Researcher: The target is an excisionase from Lactococcus: MDINNFPDKLFTKKQLLEKFFPAIHKSTLERYMRDINKNDDFKEIISRPTSQMTLINAKGFFLYLKYKESQLHK

The starting nanobody is: EVQLVESGGGLVQPGRSLTLSCAASGFTVSTYMVGWYRQAPGKQRELVAAIFTRGTLYADSVKGRFTISRDNAKNSIYLQMNSLRPEDTALYYCARIYAWHGHLFQVWGQGTQVTVSS

Here is the predicted structure of the unmutated complex.
């Protein structure tokens, strides 16, 4: 999947998975979000404008997945 | 201060090769997402290639023709461009890619022009 096909825009967790990452289960996304929150370069791709709303940058999340893939092959 | 300086652009004929260089200062290229973007006249700047620790990614338009690489000792990244086409004509930028407040940002260099023409 090409990086330029992912928008630099915020989506809810449901929208993100349905529109861009249908193979990723909700529980896997939650695990990635915990890891993202600990990474100074990536934590800001997640935005929580309210306690009940979580938004994620689609292009940012794809870049994070590629970063994670590169870390596994070290 | 983060700085990125591109070099190596020029005028080349279709089918030829060119290597772009990007010298980074103010951060370590091996620990951040760094990449090459390009902007053709009248078009938006697009990601061409990115590199981090061991992984790379490429835009579909350049896969198999372009190779991104890194030299940690020189704190530099490179873009080897083979089989150049007129469609590759653009201003090429080196960038550090980071997120801030839900948005992606880049720290840009000044760019180096690549022109592919007969």
């Amino acid at each position: 999947m090409d990086i330029n096909n992912f928008p630099d825009k915020l989506f809810t967790k449901k929208q993100l998975l349905e529109k861009f990452f249908p193979a990723i289960h909700k529980s896997t996304l939650e695990r990635y979000m915990r890891d993202i929150n600990k990474n100074d370069d990536f934590k800001e791709i997640i935005s929580r404008p309210t306690s009940q709303m979580t938004l994620i940058n689609a292009k940012g999340f794809f870049l994070y997945l590629k970063y994670k893939e590169s870390q596994l092959h070290k | 201060e983060v700085q990125l300086v591109e070099s190596g652009g020029g005028l080349v004929q279709p089918g030829r090769s060119l290597t772009l260089s990007c010298a980074a200062s103010g951060f370590t290229v091996s620990t951040y997402m760094v990449g090459w973007y390009r902007q053709a006249p009248g078009k938006q700047r697009e990601l061409v290639a990115a590199i981090f620790t061991r992984g790379t990614l490429y835009a579909d338009s350049v896969k198999g023709r372009f190779t991104i690489s890194r030299d940690n000792a020189k704190n530099s990244i490179y873009l080897q461009m083979n089989s150049l086409r007129p469609e590759d004509t653009a201003l090429y930028y080196c960038a550090r890619i980071y997120a801030w407040h839900g948005h992606l940002f880049q720290v840009w260099g000044q760019g180096t022009q690549v022109t592919v023409s007969s």

Where do they meet?

Modeller: The site is largely helical, with hydrophobic target residues such as I3, L63 and Y67 alongside acidic D8, D41 and E44. The nanobody uses CDR2, CDR3 and part of its framework. Numbering runs sequentially along each chain, not by an antibody scheme. However plausible, all structures and binding effects here are predicted, not measured.

Researcher: What happens with F52Y and Y98L in the binder?

Modeller: F52 in CDR2 rests against target Y67, while Y98 in CDR3 has no steady partner. The mutant underperforms the start in silico. It has no reliable pose, so contacts cannot explain why.

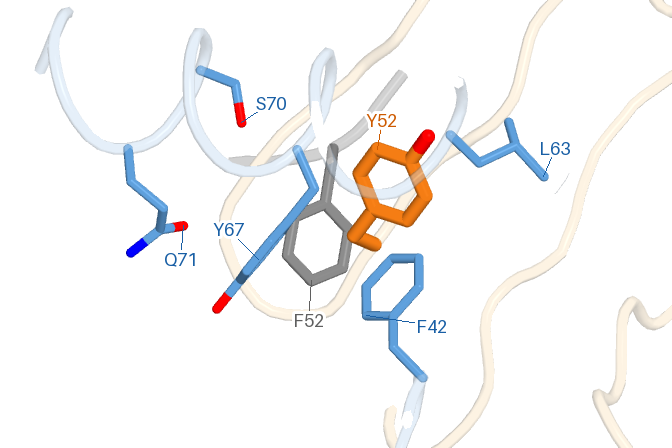
F52Y near target F42, L63, Y67, S70 and Q71, with the old side chain gray, the new one orange and target residues blue. Only one of the repeated predictions is pictured each time, with dashes for its possible hydrogen bonds; some don't hold up in repeat predictions, and the text doesn't count them.

Researcher: And A99N with W100Y?

Modeller: Both CDR3 residues lie against target E44, and A99 also meets target I45. Binding is expected to be weaker than at the start. The placement is uncertain, but asparagine may be too large or polar to replace alanine here.

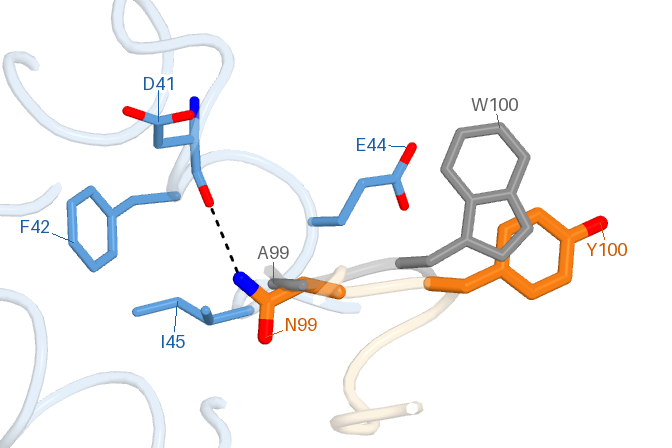
A99N and W100Y beside target D41, F42, E44 and I45.

Researcher: What about Y32I and G102R?

Modeller: Y32 in CDR1 grazes target D41. The G102 backbone hydrogen-bonds to target N57 and to the backbone of target E44. This pair underperforms in silico, with no dependable pose. Such a close backbone approach may leave little room for arginine.

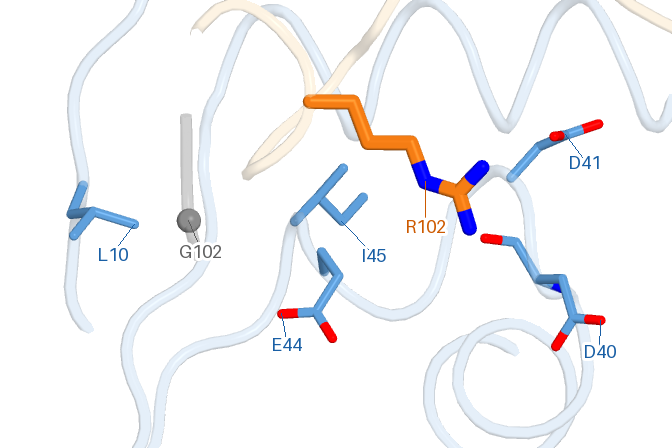
G102R overlaid on the earlier pose, near target L10, D41, E44 and I45.

Researcher: How do L57G and G102V fare?

Modeller: L57 in CDR2 contacts target I3 and K66, and G102 makes those backbone bonds. The mutant is expected to be a far weaker binder. No clear pose emerges, but glycine removes a packing side chain, and branched valine could distort CDR3.

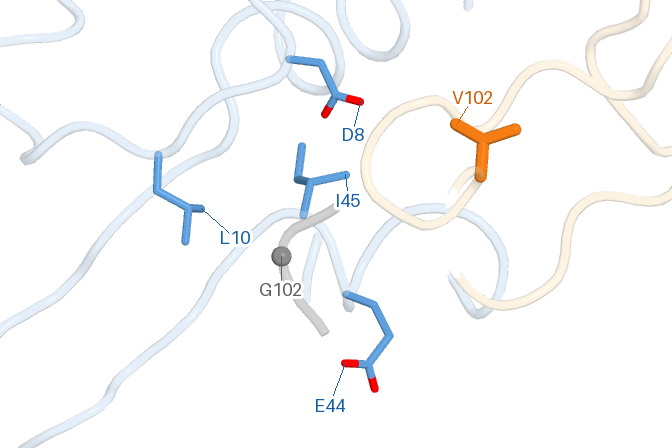
G102V overlaid on the earlier pose, near target D8, L10, E44 and I45.

Researcher: What of G55N and Y58M, both in CDR2?

Modeller: G55 brushes target S70, and Y58 brushes target D2. In silico, the mutant underperforms the start. N55 now sits against target S70, while M58 has no lasting contact. Losing glycine's flexibility or tyrosine's support of the fold might outweigh that added packing.

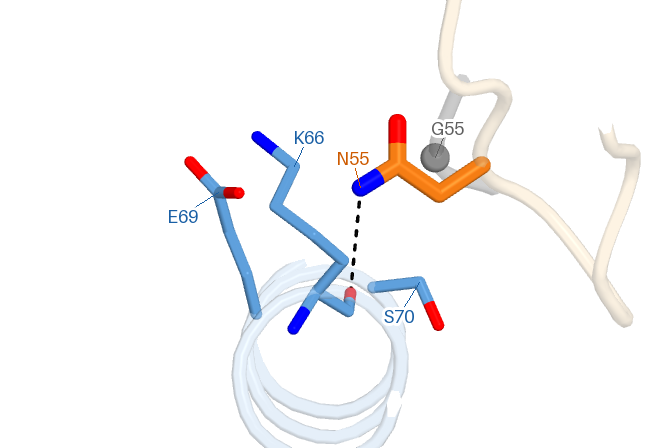
G55N beside target K66, E69 and S70.

Researcher: And G102Y with L104Y?

Modeller: Near G102 and its backbone bonds, L104 nestles among target D8, K59, G60 and L63, its backbone bonding to that aspartate. A weaker binder is expected. The pose is unresolved, though either ring could crowd this close fit.

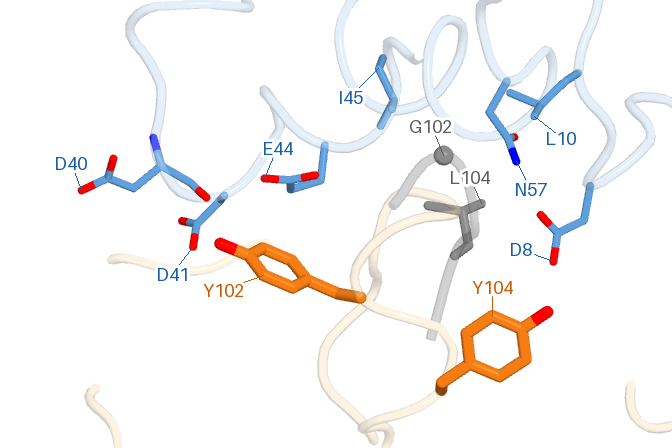
G102Y and L104Y overlaid on the earlier pose, near target D8, L10, E44 and N57.

Researcher: What do R54K and G102D do?

Modeller: R54 in CDR2 leans on target K74, and G102 bonds to target E44 and N57. The combination underperforms in silico and lacks a trustworthy pose. Aspartate could be repelled by target E44, but lack of room would better explain all the glycine replacements so far.

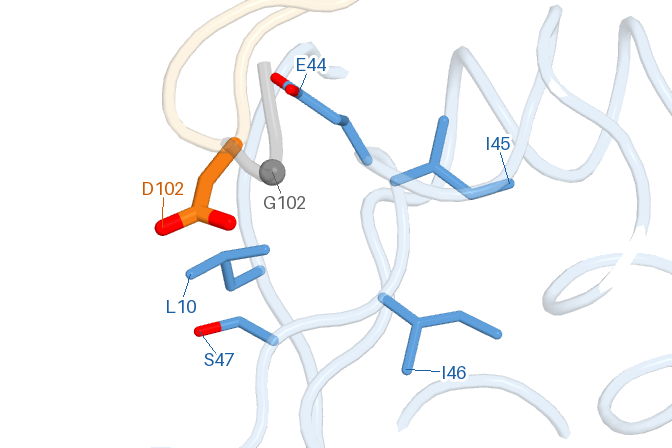
G102D beside target L10, E44, I45, I46 and S47.

Researcher: How about T31I and L104N?

Modeller: T31 in CDR1 hardly reaches target D41, whereas L104 covers the patch around target K59, G60 and L63. Expected binding is weaker. The geometry is uncertain, but polar asparagine is probably a poor substitute for leucine's hydrophobic packing.

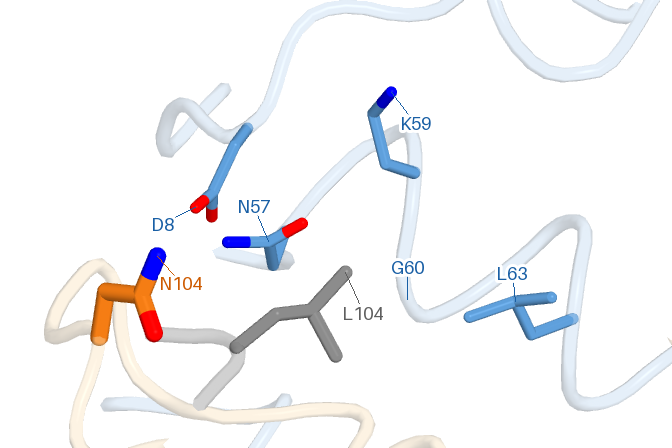
L104N overlaid on the earlier pose, near target D8, N57, K59, G60 and L63.

Researcher: And two lysines, M33K and A99K?

Modeller: M33 in CDR1 skims target L63, and A99 contacts target E44 and I45. This mutant underperforms in silico, without a settled pose. Partly burying long, charged side chains may be costly, even near acidic residues.

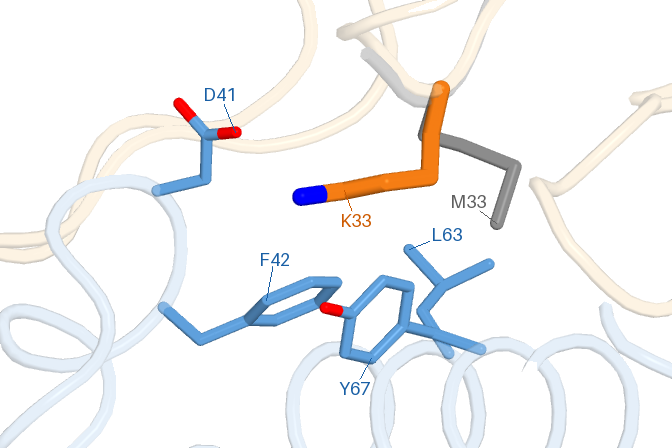
M33K overlaid on the earlier pose, near target D41, F42, L63 and Y67.

Researcher: What comes of A99S with H101G?

Modeller: A99 has that same packing, and the H101 backbone hydrogen-bonds to target E44. The mutant is expected to bind more weakly, so the start remains the best design so far. No pose is convincing, although all three replacements of A99 add size and polarity, which that spot may not tolerate.

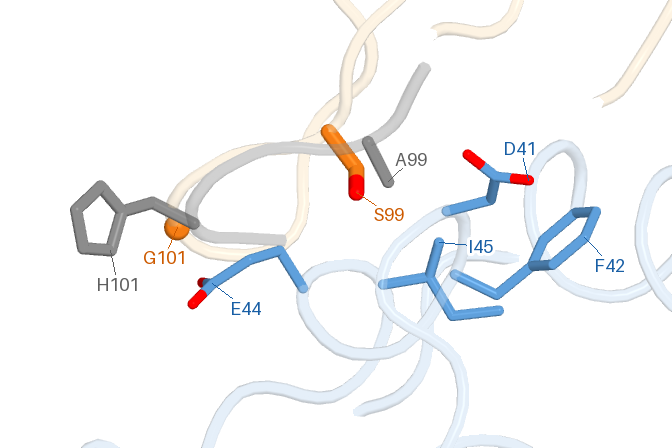
A99S and H101G beside target D41, F42, E44 and I45.

Researcher: And F52P with H101G?

Modeller: F52 contacts target Y67, and H101 bonds to target E44. This mutant outperforms the start in silico and becomes the best design so far, so both mutations carry forward. P52 and G101 each keep the old contact. Proline may stiffen CDR2 in a suitable shape. Since H101G also appears in the preceding mutant, its partner seems to matter, but neither mutation is isolated.

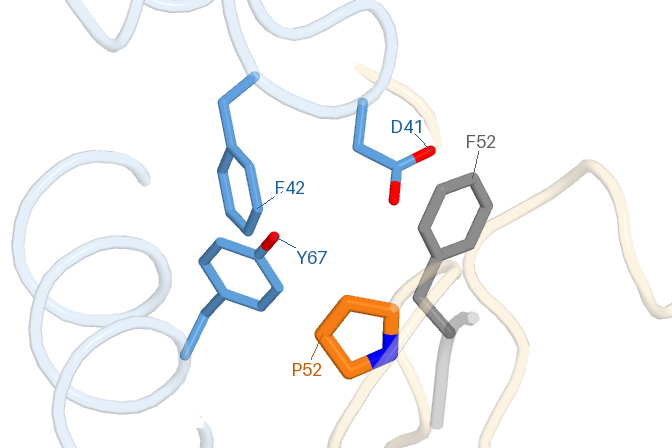
F52P near target D41, F42 and Y67, with the old binder overlaid on the new pose.

Researcher: From there, what about L57I and G101R?

Modeller: L57 now lies against target L63 and K66, and G101 bonds to target E44. A stronger binder is expected, and both mutations are kept. I57 retains those contacts and adds target Y67, so its branching may suit the helix surface better. R101 makes the same backbone bond, with no salt bridge evident.

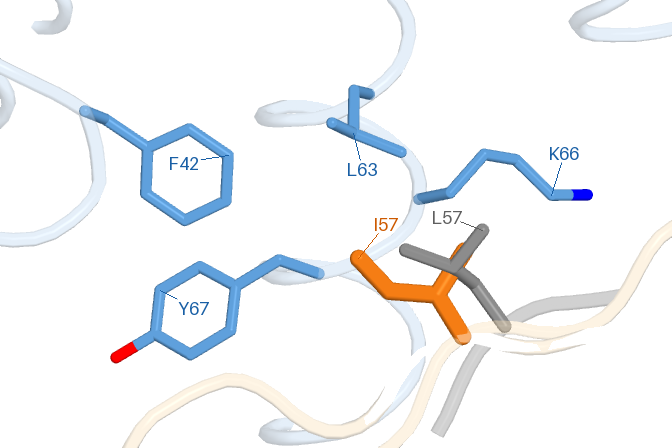
L57I beside target F42, L63, K66 and Y67.

Researcher: How do T53N and G102A compare?

Modeller: T53 in CDR2 presses against target D41, hydrogen-bonding through both backbone and side chain. G102 still bonds to target E44 and N57. In silico, the mutant underperforms the best design so far by a wide margin. It cannot be placed reliably. Asparagine may disrupt threonine's bonding geometry, or even a methyl group may be too much at position 102.

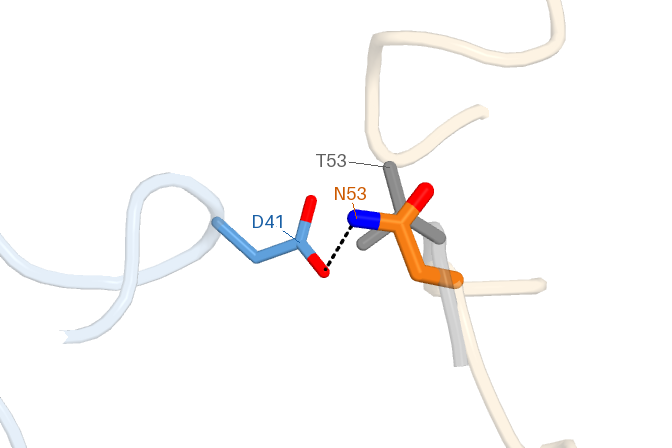
T53N beside target D41.

Researcher: What about R101I and H103K?

Modeller: R101 has its backbone bond to target E44, and H103 rests on target L10. Expected binding is much weaker. I101 loses the bond and only grazes target L10 and E44, while K103 just brushes target D8, E44 and N57. CDR3 seems to loosen, perhaps because isoleucine constrains the backbone or lysine cannot replace the flat histidine ring.

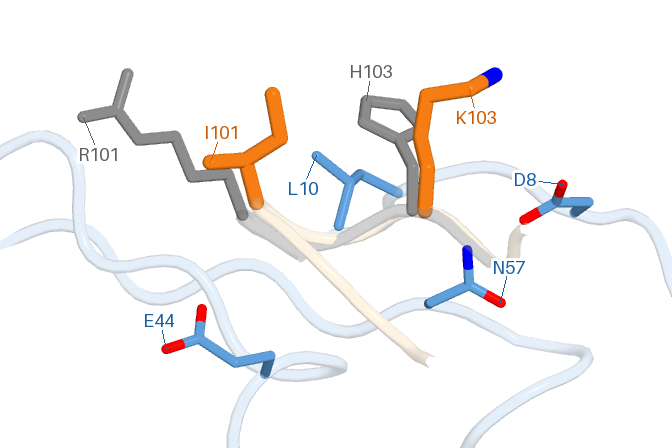
R101I and H103K beside target D8, L10, E44 and N57.

Researcher: And R101G with Q106Y?

Modeller: R101 bonds to target E44, while Q106 in CDR3 has no consistent contact. The mutant outperforms the best design so far in silico and replaces it. G101 preserves the bond, and Y106 lightly touches target K59.

Elsewhere, binder Q44 and R45 take over from binder E46 and L47 in contacting target N4. Binder E46 comes near the like-charged target D2, and binder A99 loses target I45. The nanobody may settle a little differently, but these contacts do not clearly explain the gain.

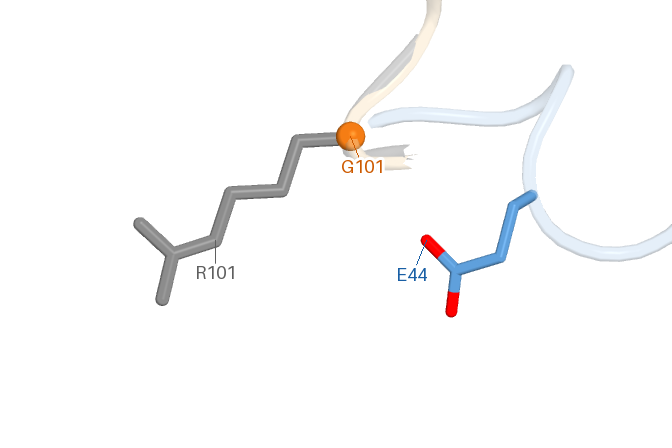
R101G beside target E44.

Researcher: What happens with M33F and T53Y?

Modeller: M33 now sits against target F42, and T53 holds target D41. This is expected to be a far weaker binder, so neither mutation stays. F33 still meets target F42, but Y53 keeps only the backbone bond to target D41. Binder P52 also loses that aspartate, and binder Q44 and R45 lose target N4, though binder L104 regains packing against target D8. Losing threonine's hydrogen bond or accommodating two larger rings could be responsible.

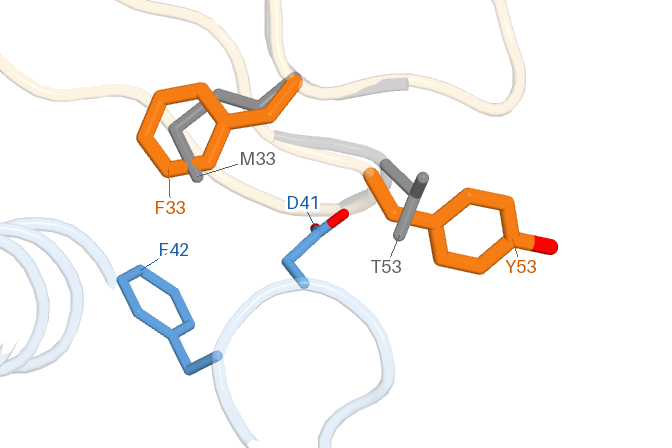
M33F and T53Y beside target D41 and F42.

Researcher: Which design ranks highest overall?

Modeller: The one carrying F52P, L57I, H101G and Q106Y, which far outperforms the start in silico and has a confidently predicted interface: EVQLVESGGGLVQPGRSLTLSCAASGFTVSTYMVGWYRQAPGKQRELVAAIPTRGTIYADSVKGRFTISRDNAKNSIYLQMNSLRPEDTALYYCARIYAWGGHLFYVWGQGTQVTVSS

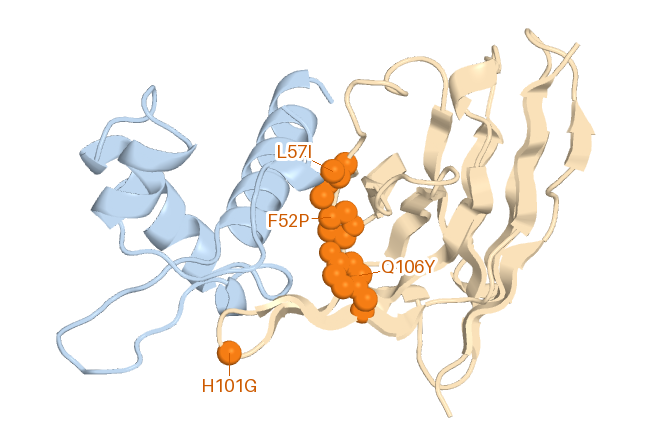
The whole final complex, with the target pale blue, the binder pale orange and the side chains changed by F52P, L57I, H101G and Q106Y as orange spheres.

Researcher: So what does this target want from a binder?

Modeller: The predictions favor a CDR3 whose backbone lies close enough to hydrogen-bond with target E44, N57 and D8. In the binder, that suggests a small alanine at 99, glycine at 102 and hydrophobic leucine at 104, with W100 and H103 retained. Position 101 bonds through its backbone and accommodates glycine or arginine.

In CDR2, they favor compact side chains: proline at 52 against target Y67, threonine at 53 bonding to target D41, and isoleucine at 57 against target K66 and Y67. Around these, binder M33 meets target F42, binder L47 meets target I3, and the framework's D60 and K63 form salt bridges with target K66 and E69, respectively.

They disfavor replacing binder G102, putting larger polar residues at 99, and exchanging T53 or L104 for asparagine or tyrosine. Because every mutant changes two positions, each of these preferences remains an inference.